Scientist: What does the starting design look like, and how does it sit?

The target is a NUDIX hydrolase from Deinococcus maricopensis: MAEPRIGVGSIVLRGDEILLVRERGRWSLPKGGLEAGELVQTGAIRETYEETGLRVETRELAFIVEFHAQTWGHHLQFFYVGREVGGTLGPRDPDKEVQEAKFIPIRQLREYLRFRPRLLALEAWLKERRPRHFVFDLDQEPAMLRKRRRVDGAADAVE

The binder is a nanobody, numbered sequentially along its chain: QVQLQESGGGLVQPGGSLRLSCAASGSTSSIKVMGWYRQAPGKQREQVATINIDGNIKYADSVKGRFTISRDNAKNTVYLQMNSLKPEDTAVYYCNAADSPEADEDQQSWGQGTQVTVSS

Backbone model:
């Protein structure tokens, strides 16, 4: 029986800025695991509050990122557009794993987001604003897990 | 912070066997995957075998059927049993530990490396 891990998160925009969180030294969209009995939109709202302190209402689905690797397993991550309705910026997570929540300029996105499956999905959505399902077989595309040193957000700087 | 200590490398004849060990210490509760990589002179480092906390295992095609990875959770130690060794297996073997597929190489833990030499 297939048992993918279900992730849920949000895209929260302020003008040309986007809400990101830093956890274990890595930046990502606000996201986390779906809880038992929880609908994905409810989970996106909950994780956004826990990781950022902001209360959102979910709007449309932005995108789904699905990836599989023999080493890392099977993951389905649902991201919804979140409209701010309250709260104050700052992590509220019970485990204290989120180090920082911050709005960053979208033009700097590649300086922050290094996990390519989500970066590529988010960039496509920011350009087209249409919901899509992005699929990555990481065993067939191992470079998707590797990252070269950044050069102003550009990938592929060779040392 | 996770520290990795490798052992078990050496010189062996073609067809021989070696067993590598890697013990993890420090903040080991964050580890989701441990594994072995190798780098031959003039080549890029390549994945040899990985094992995750759920027991899922991946091998490089070049070692399937000859190498076996295993884990002793009580000791936070992984092993690589290498059988039917060939000269092309000659490399420095590195232990690796990672908490997430999102971690860059410099956000993962690496051992110092142990030399395996298969000479005809």
């Amino acid at each position: 029986m297939a048992e993918p891990r279900i992730g849920v998160g949000s895209i929260v925009l302020r003008g040309d800025e986007i809400l990101l969180v830093r956890e274990r030294g890595r930046w990502s969209l606000p996201k986390g695991g779906l809880e038992a009995g929880e609908l994905v939109q409810t989970g996106a709202i909950r994780e956004t509050y826990e990781e950022t302190g902001l209360r959102v209402e979910t709007r449309e689905l932005a995108f789904i990122v699905e990836f599989h690797a023999q080493t890392w397993g099977h993951h389905l991550q649902f991201f919804y557009v979140g409209r701010e309705v309250g709260g104050t910026l700052g992590p509220r997570d019970p485990d204290k794993e989120v180090q920082e929540a911050k709005f960053i300029p979208i033009r700097q996105l590649r300086e922050y987001l290094r996990f390519r499956p989500r970066l590529l999905a988010l960039e496509a959505w920011l350009k087209e604003r249409r919901p899509r399902h992005f699929v990555f077989d990481l065993d067939q595309e191992p470079a998707m897990l590797r990252k070269r040193r950044r050069v102003d957000g550009a990938a592929d700087a060779v040392e | 912070q996770v520290q990795l200590q490798e052992s078990g490398g050496g010189l062996v004849q073609p067809g021989g066997s070696l067993r590598l060990s890697c013990a993890a210490s420090g903040s080991t509760s964050s580890i989701k995957v441990m594994g072995w990589y190798r780098q031959a002179p003039g080549k890029q480092r390549e994945q040899v075998a990985t094992i995750n906390i759920d027991g899922n295992i991946k091998y490089a095609d070049s070692v399937k059927g000859r190498f076996t990875i295993s884990r002793d959770n009580a000791k936070n130690t992984v092993y690589l049993q290498m059988n039917s060794l060939k000269p092309e297996d000659t490399a420095v073997y590195y232990c690796n530990a990672a908490d997430s597929p999102e971690a860059d190489e410099d956000q993962q833990s690496w051992g110092q490396g142990t030399q395996v030499t298969v000479s005809s």

Colleague: All structures and binding changes here are computed predictions, not observations. The binder's CDR1 and CDR2 meet the target loop carrying Q70, T71 and W72. Its CDR3 packs against the target's W72 and F115 and pairs acidic side chains with R24, R26, K31, R118 and K147.

Scientist: What does the binder mutation E102G do?

Colleague: E102, in CDR3, forms salt bridges with the target's K31 and R118 and packs on F115. The mutant shows a large predicted loss, with no reliable pose. Glycine probably leaves those positive charges without a partner.

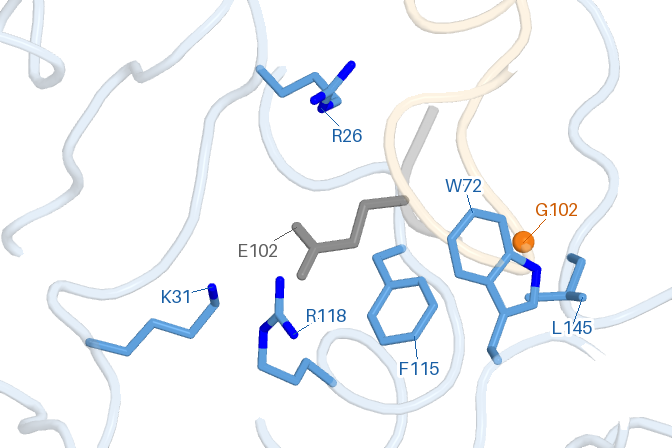
E102G overlaid on the earlier pose near K31, F115 and R118, with the old side chain gray, the new one orange and target residues blue. The close-ups each come from a single predicted structure, whose polar contacts are dashed; the text follows the consensus of the predictions, so the two can differ.

Scientist: And S30R with A103I?

Colleague: S30 in CDR1 grazes the target's R24, and A103 in CDR3 rests on R26. The modelled interaction gets much weaker, and the binder has no dependable placement. Arginine might repel R24, or isoleucine might crowd R26.

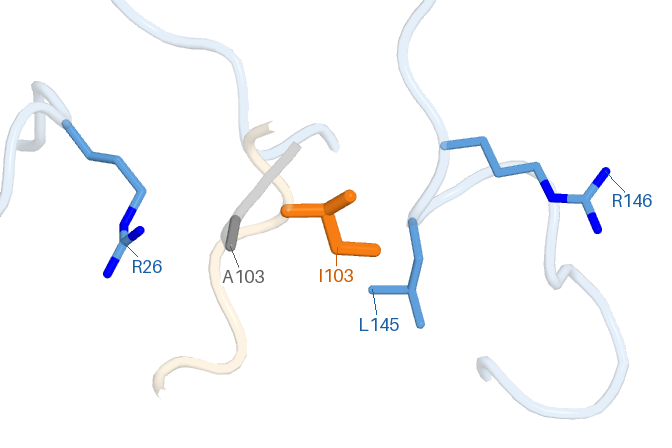
A103I overlaid on the earlier pose near the target's R26, L145 and R146.

Scientist: What about V33W with A103Q?

Colleague: V33 in CDR1 packs against the target's T71 and W72, while A103 meets R26. The predicted loss is large, with no convincing pose. Both replacements are bigger, so crowding is plausible at either site.

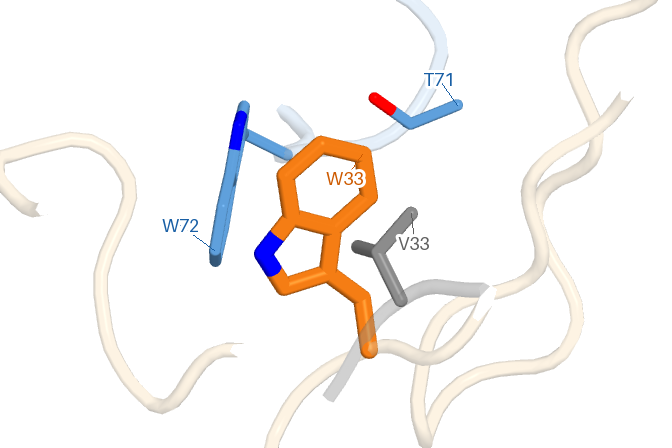
V33W beside the target's T71 and W72.

Scientist: Suppose V33T comes with E102S?

Colleague: These change the valine against the target's T71 and W72 and the glutamate bridging K31 and R118. The modelled interaction weakens sharply, and the pose becomes uncertain. Serine's missing charge is a likely cause, though polar threonine may contribute.

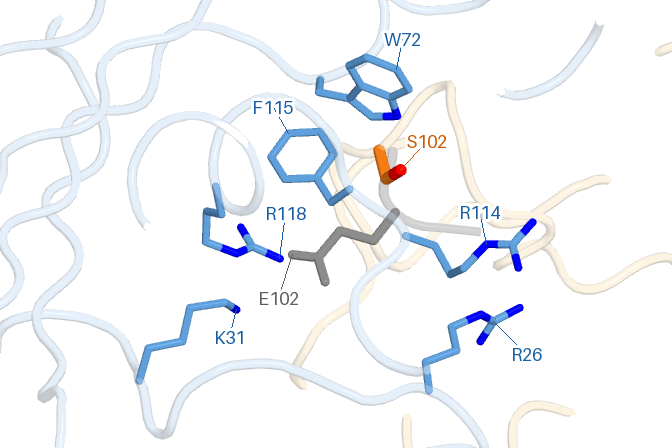
E102S near the target's K31, F115 and R118.

Scientist: How does P101A fare?

Colleague: P101 in CDR3 lies against the target's W72 and F115. Alanine brings a large predicted loss and no trustworthy pose. Proline's ring probably both fits the aromatic surface and stiffens the loop.

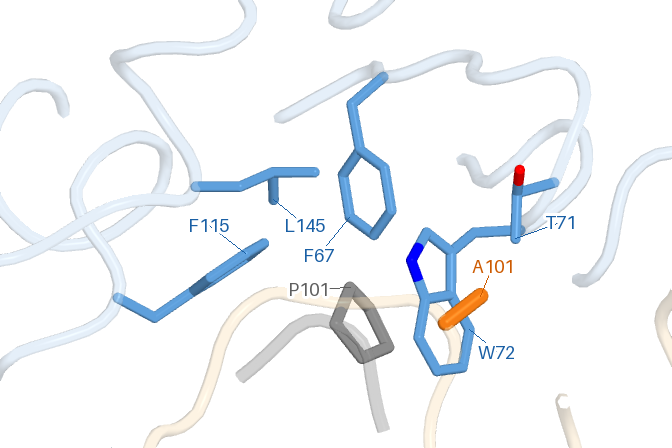
P101A overlaid on the earlier pose near the target's F67, W72 and F115.

Scientist: What happens with S30F and D104E?

Colleague: S30 only brushes the target's R24, and D104 in CDR3 forms a salt bridge with K147. This is a predicted gain, and the mutant becomes the baseline. F30 packs on R24, while E104 touches K147 and R114, now bridging to R114. An aromatic face suits arginine and glutamate reaches farther than aspartate, so either could help.

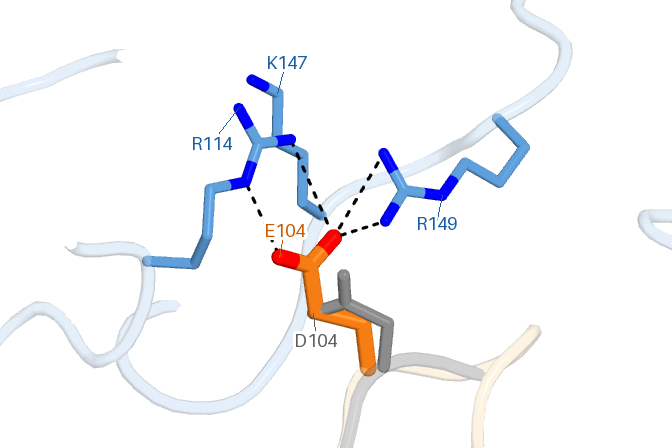
D104E among the target's R114, K147 and R149.

Scientist: What about S100G with D106S, in CDR3?

Colleague: S100 skims the target's R26 and W72. D106, initially against R149, has no stable contact in this baseline. The predicted loss is large. The pose shifts, with G100 grazing W72 and S106 touching A155. The binder's E102 meets R26 but loses its K31 salt bridge, and E104 stops packing on R114. Glycine may loosen the loop, though its effect isn't isolated.

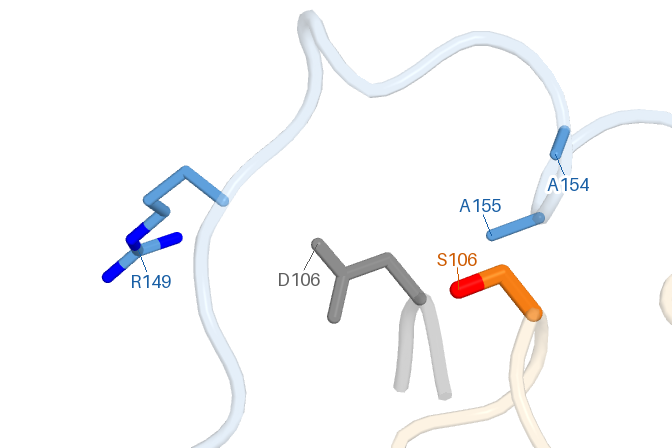
D106S near the target's R149, A154 and A155.

Scientist: And S100N with D106E?

Colleague: Again, S100 lightly touches the target's R26 and W72, and D106 has no regular partner. The modelled interaction gets weaker. The replacements behave much like the originals, and the binder's A103 gains packing on R26, so the contacts don't explain the loss.

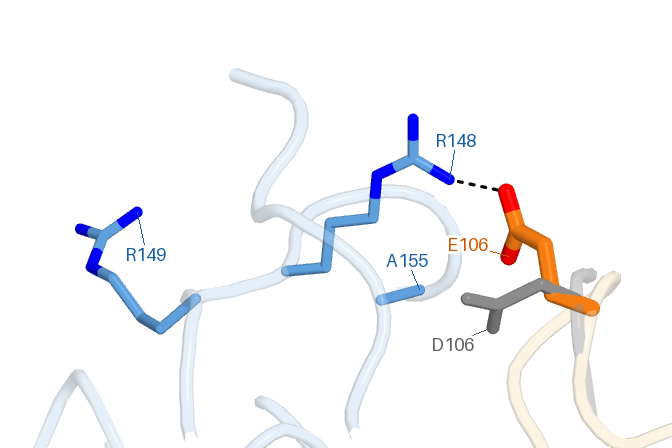
D106E near the target's R148, R149 and A155.

Scientist: What do D54K and K58Y do in CDR2?

Colleague: In the baseline, D54 pairs with the target's R5, while K58 packs on Q70 and forms a salt bridge with D139. The modelled interaction gets stronger, and both mutations are kept. K54 has no lasting contact, and Y58 lies against Q70 and D139. As the pose shifts, the binder's N52 gains packing on T71 and P101 leaves F67. Broader packing may outweigh the lost salt bridges, but neither mutation can be credited alone.

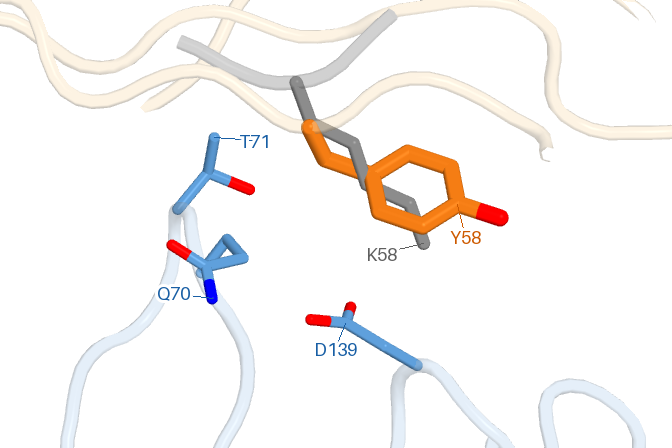
K58Y beside the target's Q70, T71 and D139.

Scientist: How about V33K with A98F?

Colleague: V33 meets the target's T71 and W72, and A98 in CDR3 also rests on W72. A large predicted loss follows, without a credible pose. The space around the tryptophan may be too tight for lysine, phenylalanine or both.

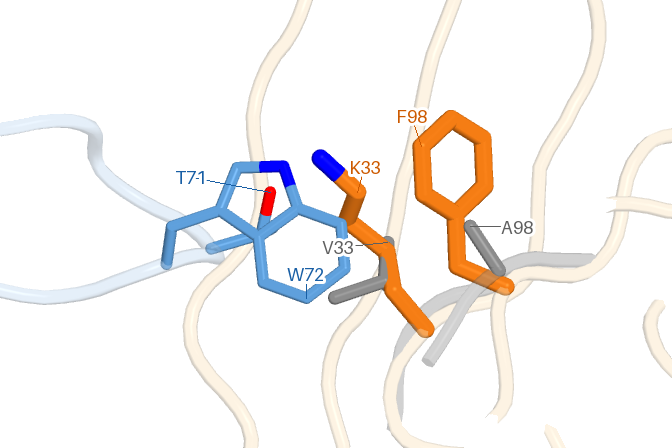
V33K and A98F overlaid on the earlier pose beside the target's T71 and W72.

Scientist: And I57T?

Colleague: I57 in CDR2 now only grazes the target's Q70 and T71. Threonine gives a predicted gain and joins the baseline. Its contacts stay faint, while the binder's E104 picks up packing on M144. A smaller, polar residue may suit this edge, but the local contacts offer no clear explanation.

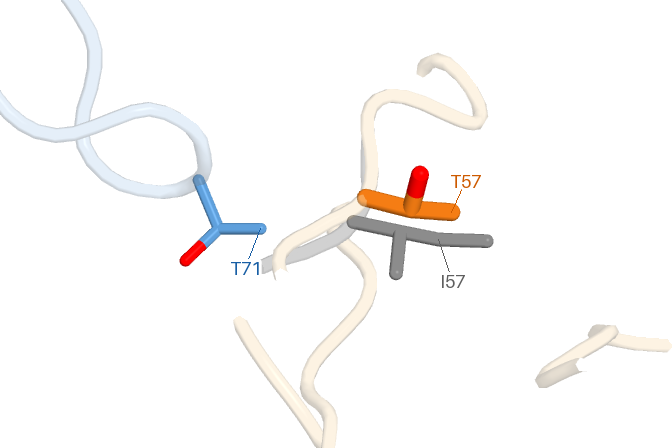
I57T near the target's T71.

Scientist: What does T57Y with E102M give?

Colleague: T57 brushes the target's Q70 and T71, and E102 bridges K31 and R118. The modelled interaction becomes far weaker, with no reliable placement. Methionine offers length without charge, which probably matters, although tyrosine's bulk could also hurt.

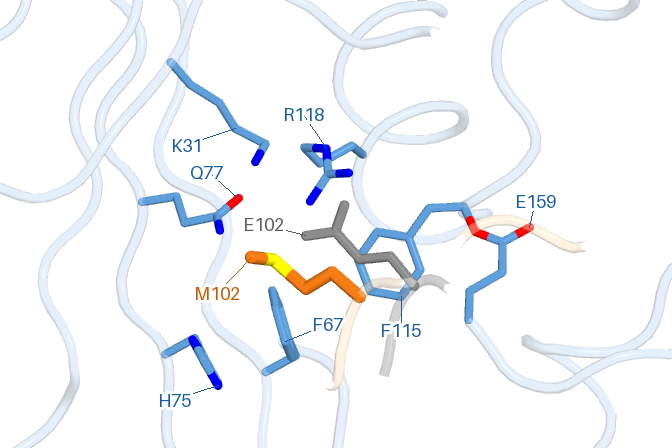
E102M near the target's K31, F115 and R118.

Scientist: What about P101G with A103G?

Colleague: P101 packs on the target's W72, and A103 now just skims R26 and M144. The predicted loss is large and the pose unresolved. Glycines on both sides of the binder's E102 may make the loop too flexible, besides removing packing.

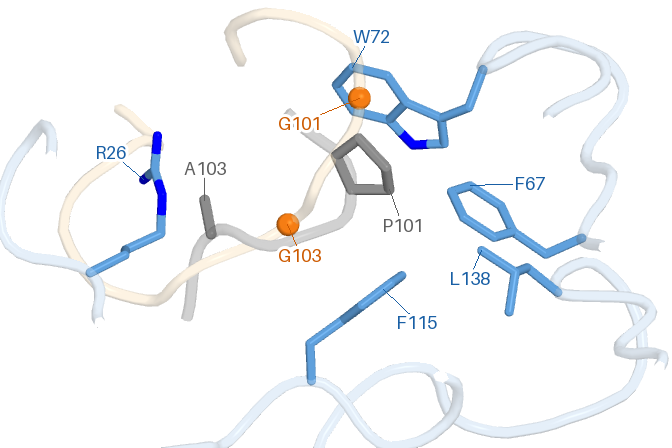
P101G and A103G overlaid on the earlier pose near the target's R26, W72 and F115.

Scientist: And Y58F with P101A?

Colleague: Y58 lies against the target's Q70 and D139, and P101 against W72. The modelled interaction gets much weaker. In a shifted pose, A101 still touches W72 and F58 keeps only D139. The binder's T50 loses packing on T71, and E104 on M144. P101A alone was costly earlier, so this says little about tyrosine's hydroxyl.

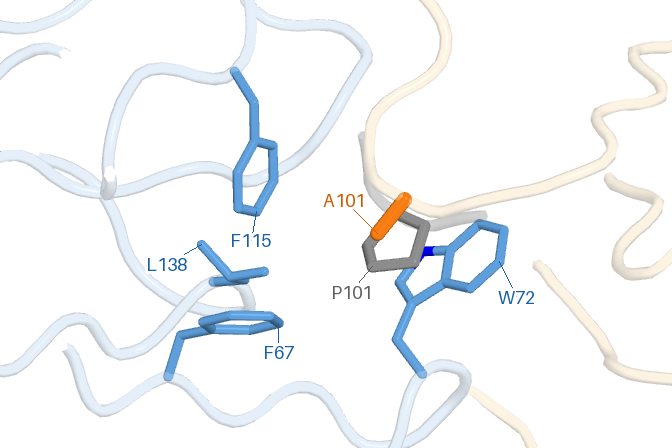
P101A near the target's F67, W72 and F115.

Scientist: How does N56Q do?

Colleague: N56 in CDR2 has only glancing contact with the target's Q70 and T71. The result is a predicted loss. Q56 touches them just as lightly, while the binder's E104 no longer packs on M144. The cause is unclear.

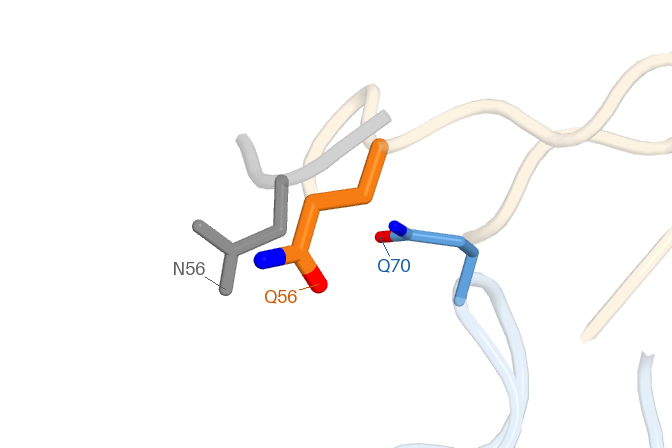
N56Q near the target's Q70.

Scientist: What about E102W?

Colleague: E102 pairs with the target's K31 and R118 beside F115. Tryptophan brings a large predicted loss, with no dependable pose. Aromatic bulk apparently cannot replace the charge pairing.

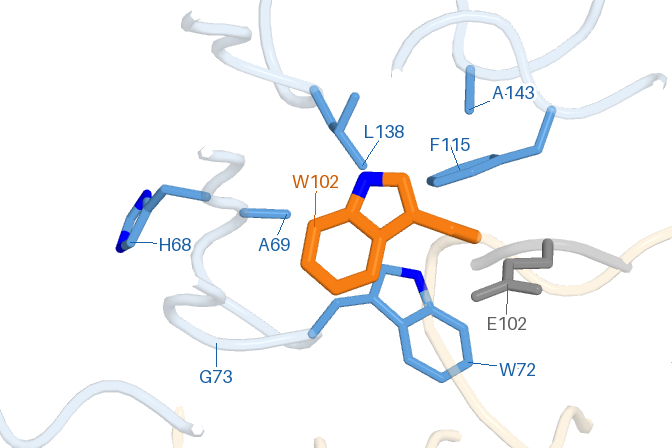
E102W overlaid on the earlier pose near the target's W72, F115 and L138.

Scientist: And E102Y?

Colleague: It replaces the same glutamate facing the target's K31, R118 and F115. The modelled interaction weakens greatly, leaving the placement uncertain. Tyrosine can hydrogen-bond, but like every replacement tried here, it lacks the negative charge this site seems to need.

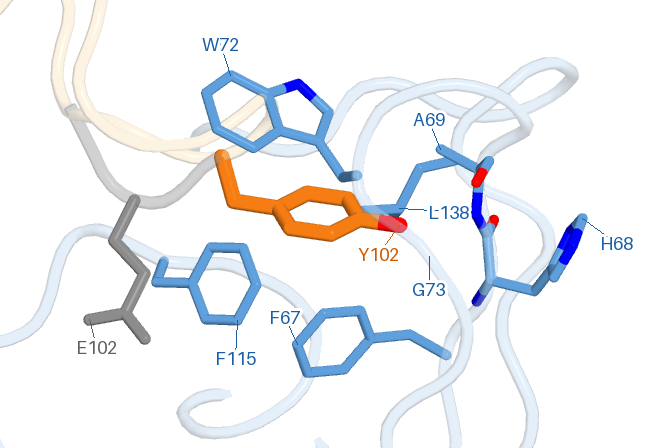
E102Y overlaid on the earlier pose near the target's F67, W72 and F115.

Scientist: Which design comes out best overall?

Colleague: The one carrying S30F, D54K, I57T, K58Y and D104E, a large predicted gain over the start with a confidently modelled interface.

Its sequence is: QVQLQESGGGLVQPGGSLRLSCAASGSTSFIKVMGWYRQAPGKQREQVATINIKGNTYYADSVKGRFTISRDNAKNTVYLQMNSLKPEDTAVYYCNAADSPEAEEDQQSWGQGTQVTVSS

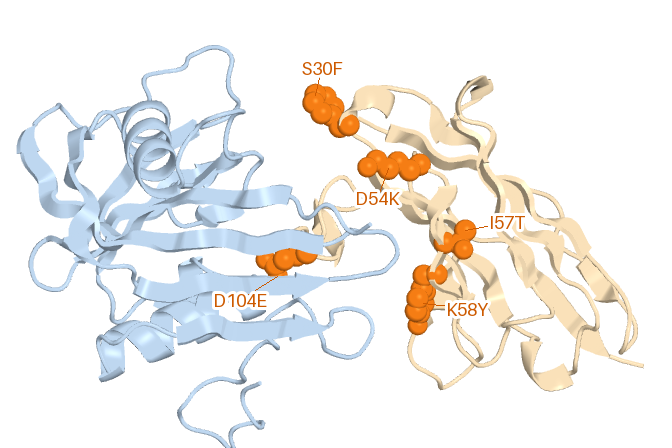
The final complex, with the target pale blue, the binder pale orange and the changed side chains as orange spheres.

Scientist: So what does this target want from a binder?

Colleague: The predictions favor an acidic CDR3 that holds its shape. The clearest preferences are glutamate at binder position 102, facing the target's K31 and R118, and proline at 101, against W72. The binder's D99 pairs with R24 and R26, and its Q107 hydrogen-bonds to the G25 backbone, though neither was varied.

Around the target's T71 and W72, the favored design keeps compact V33 and A98, with T50 and N52 hydrogen-bonding to T71. It also has aromatics at 30 and 58, against the target's R24 and Q70, and glutamate at 104, reaching R114, although each arrived with another mutation. Threonine is preferred to isoleucine at binder position 57, and asparagine to glutamine at 56.

The predictions argue against removing the charge at 102 or the proline at 101. On evidence from paired mutations, they also discourage bulk at 33, 98 and 103, and extra glycines in CDR3.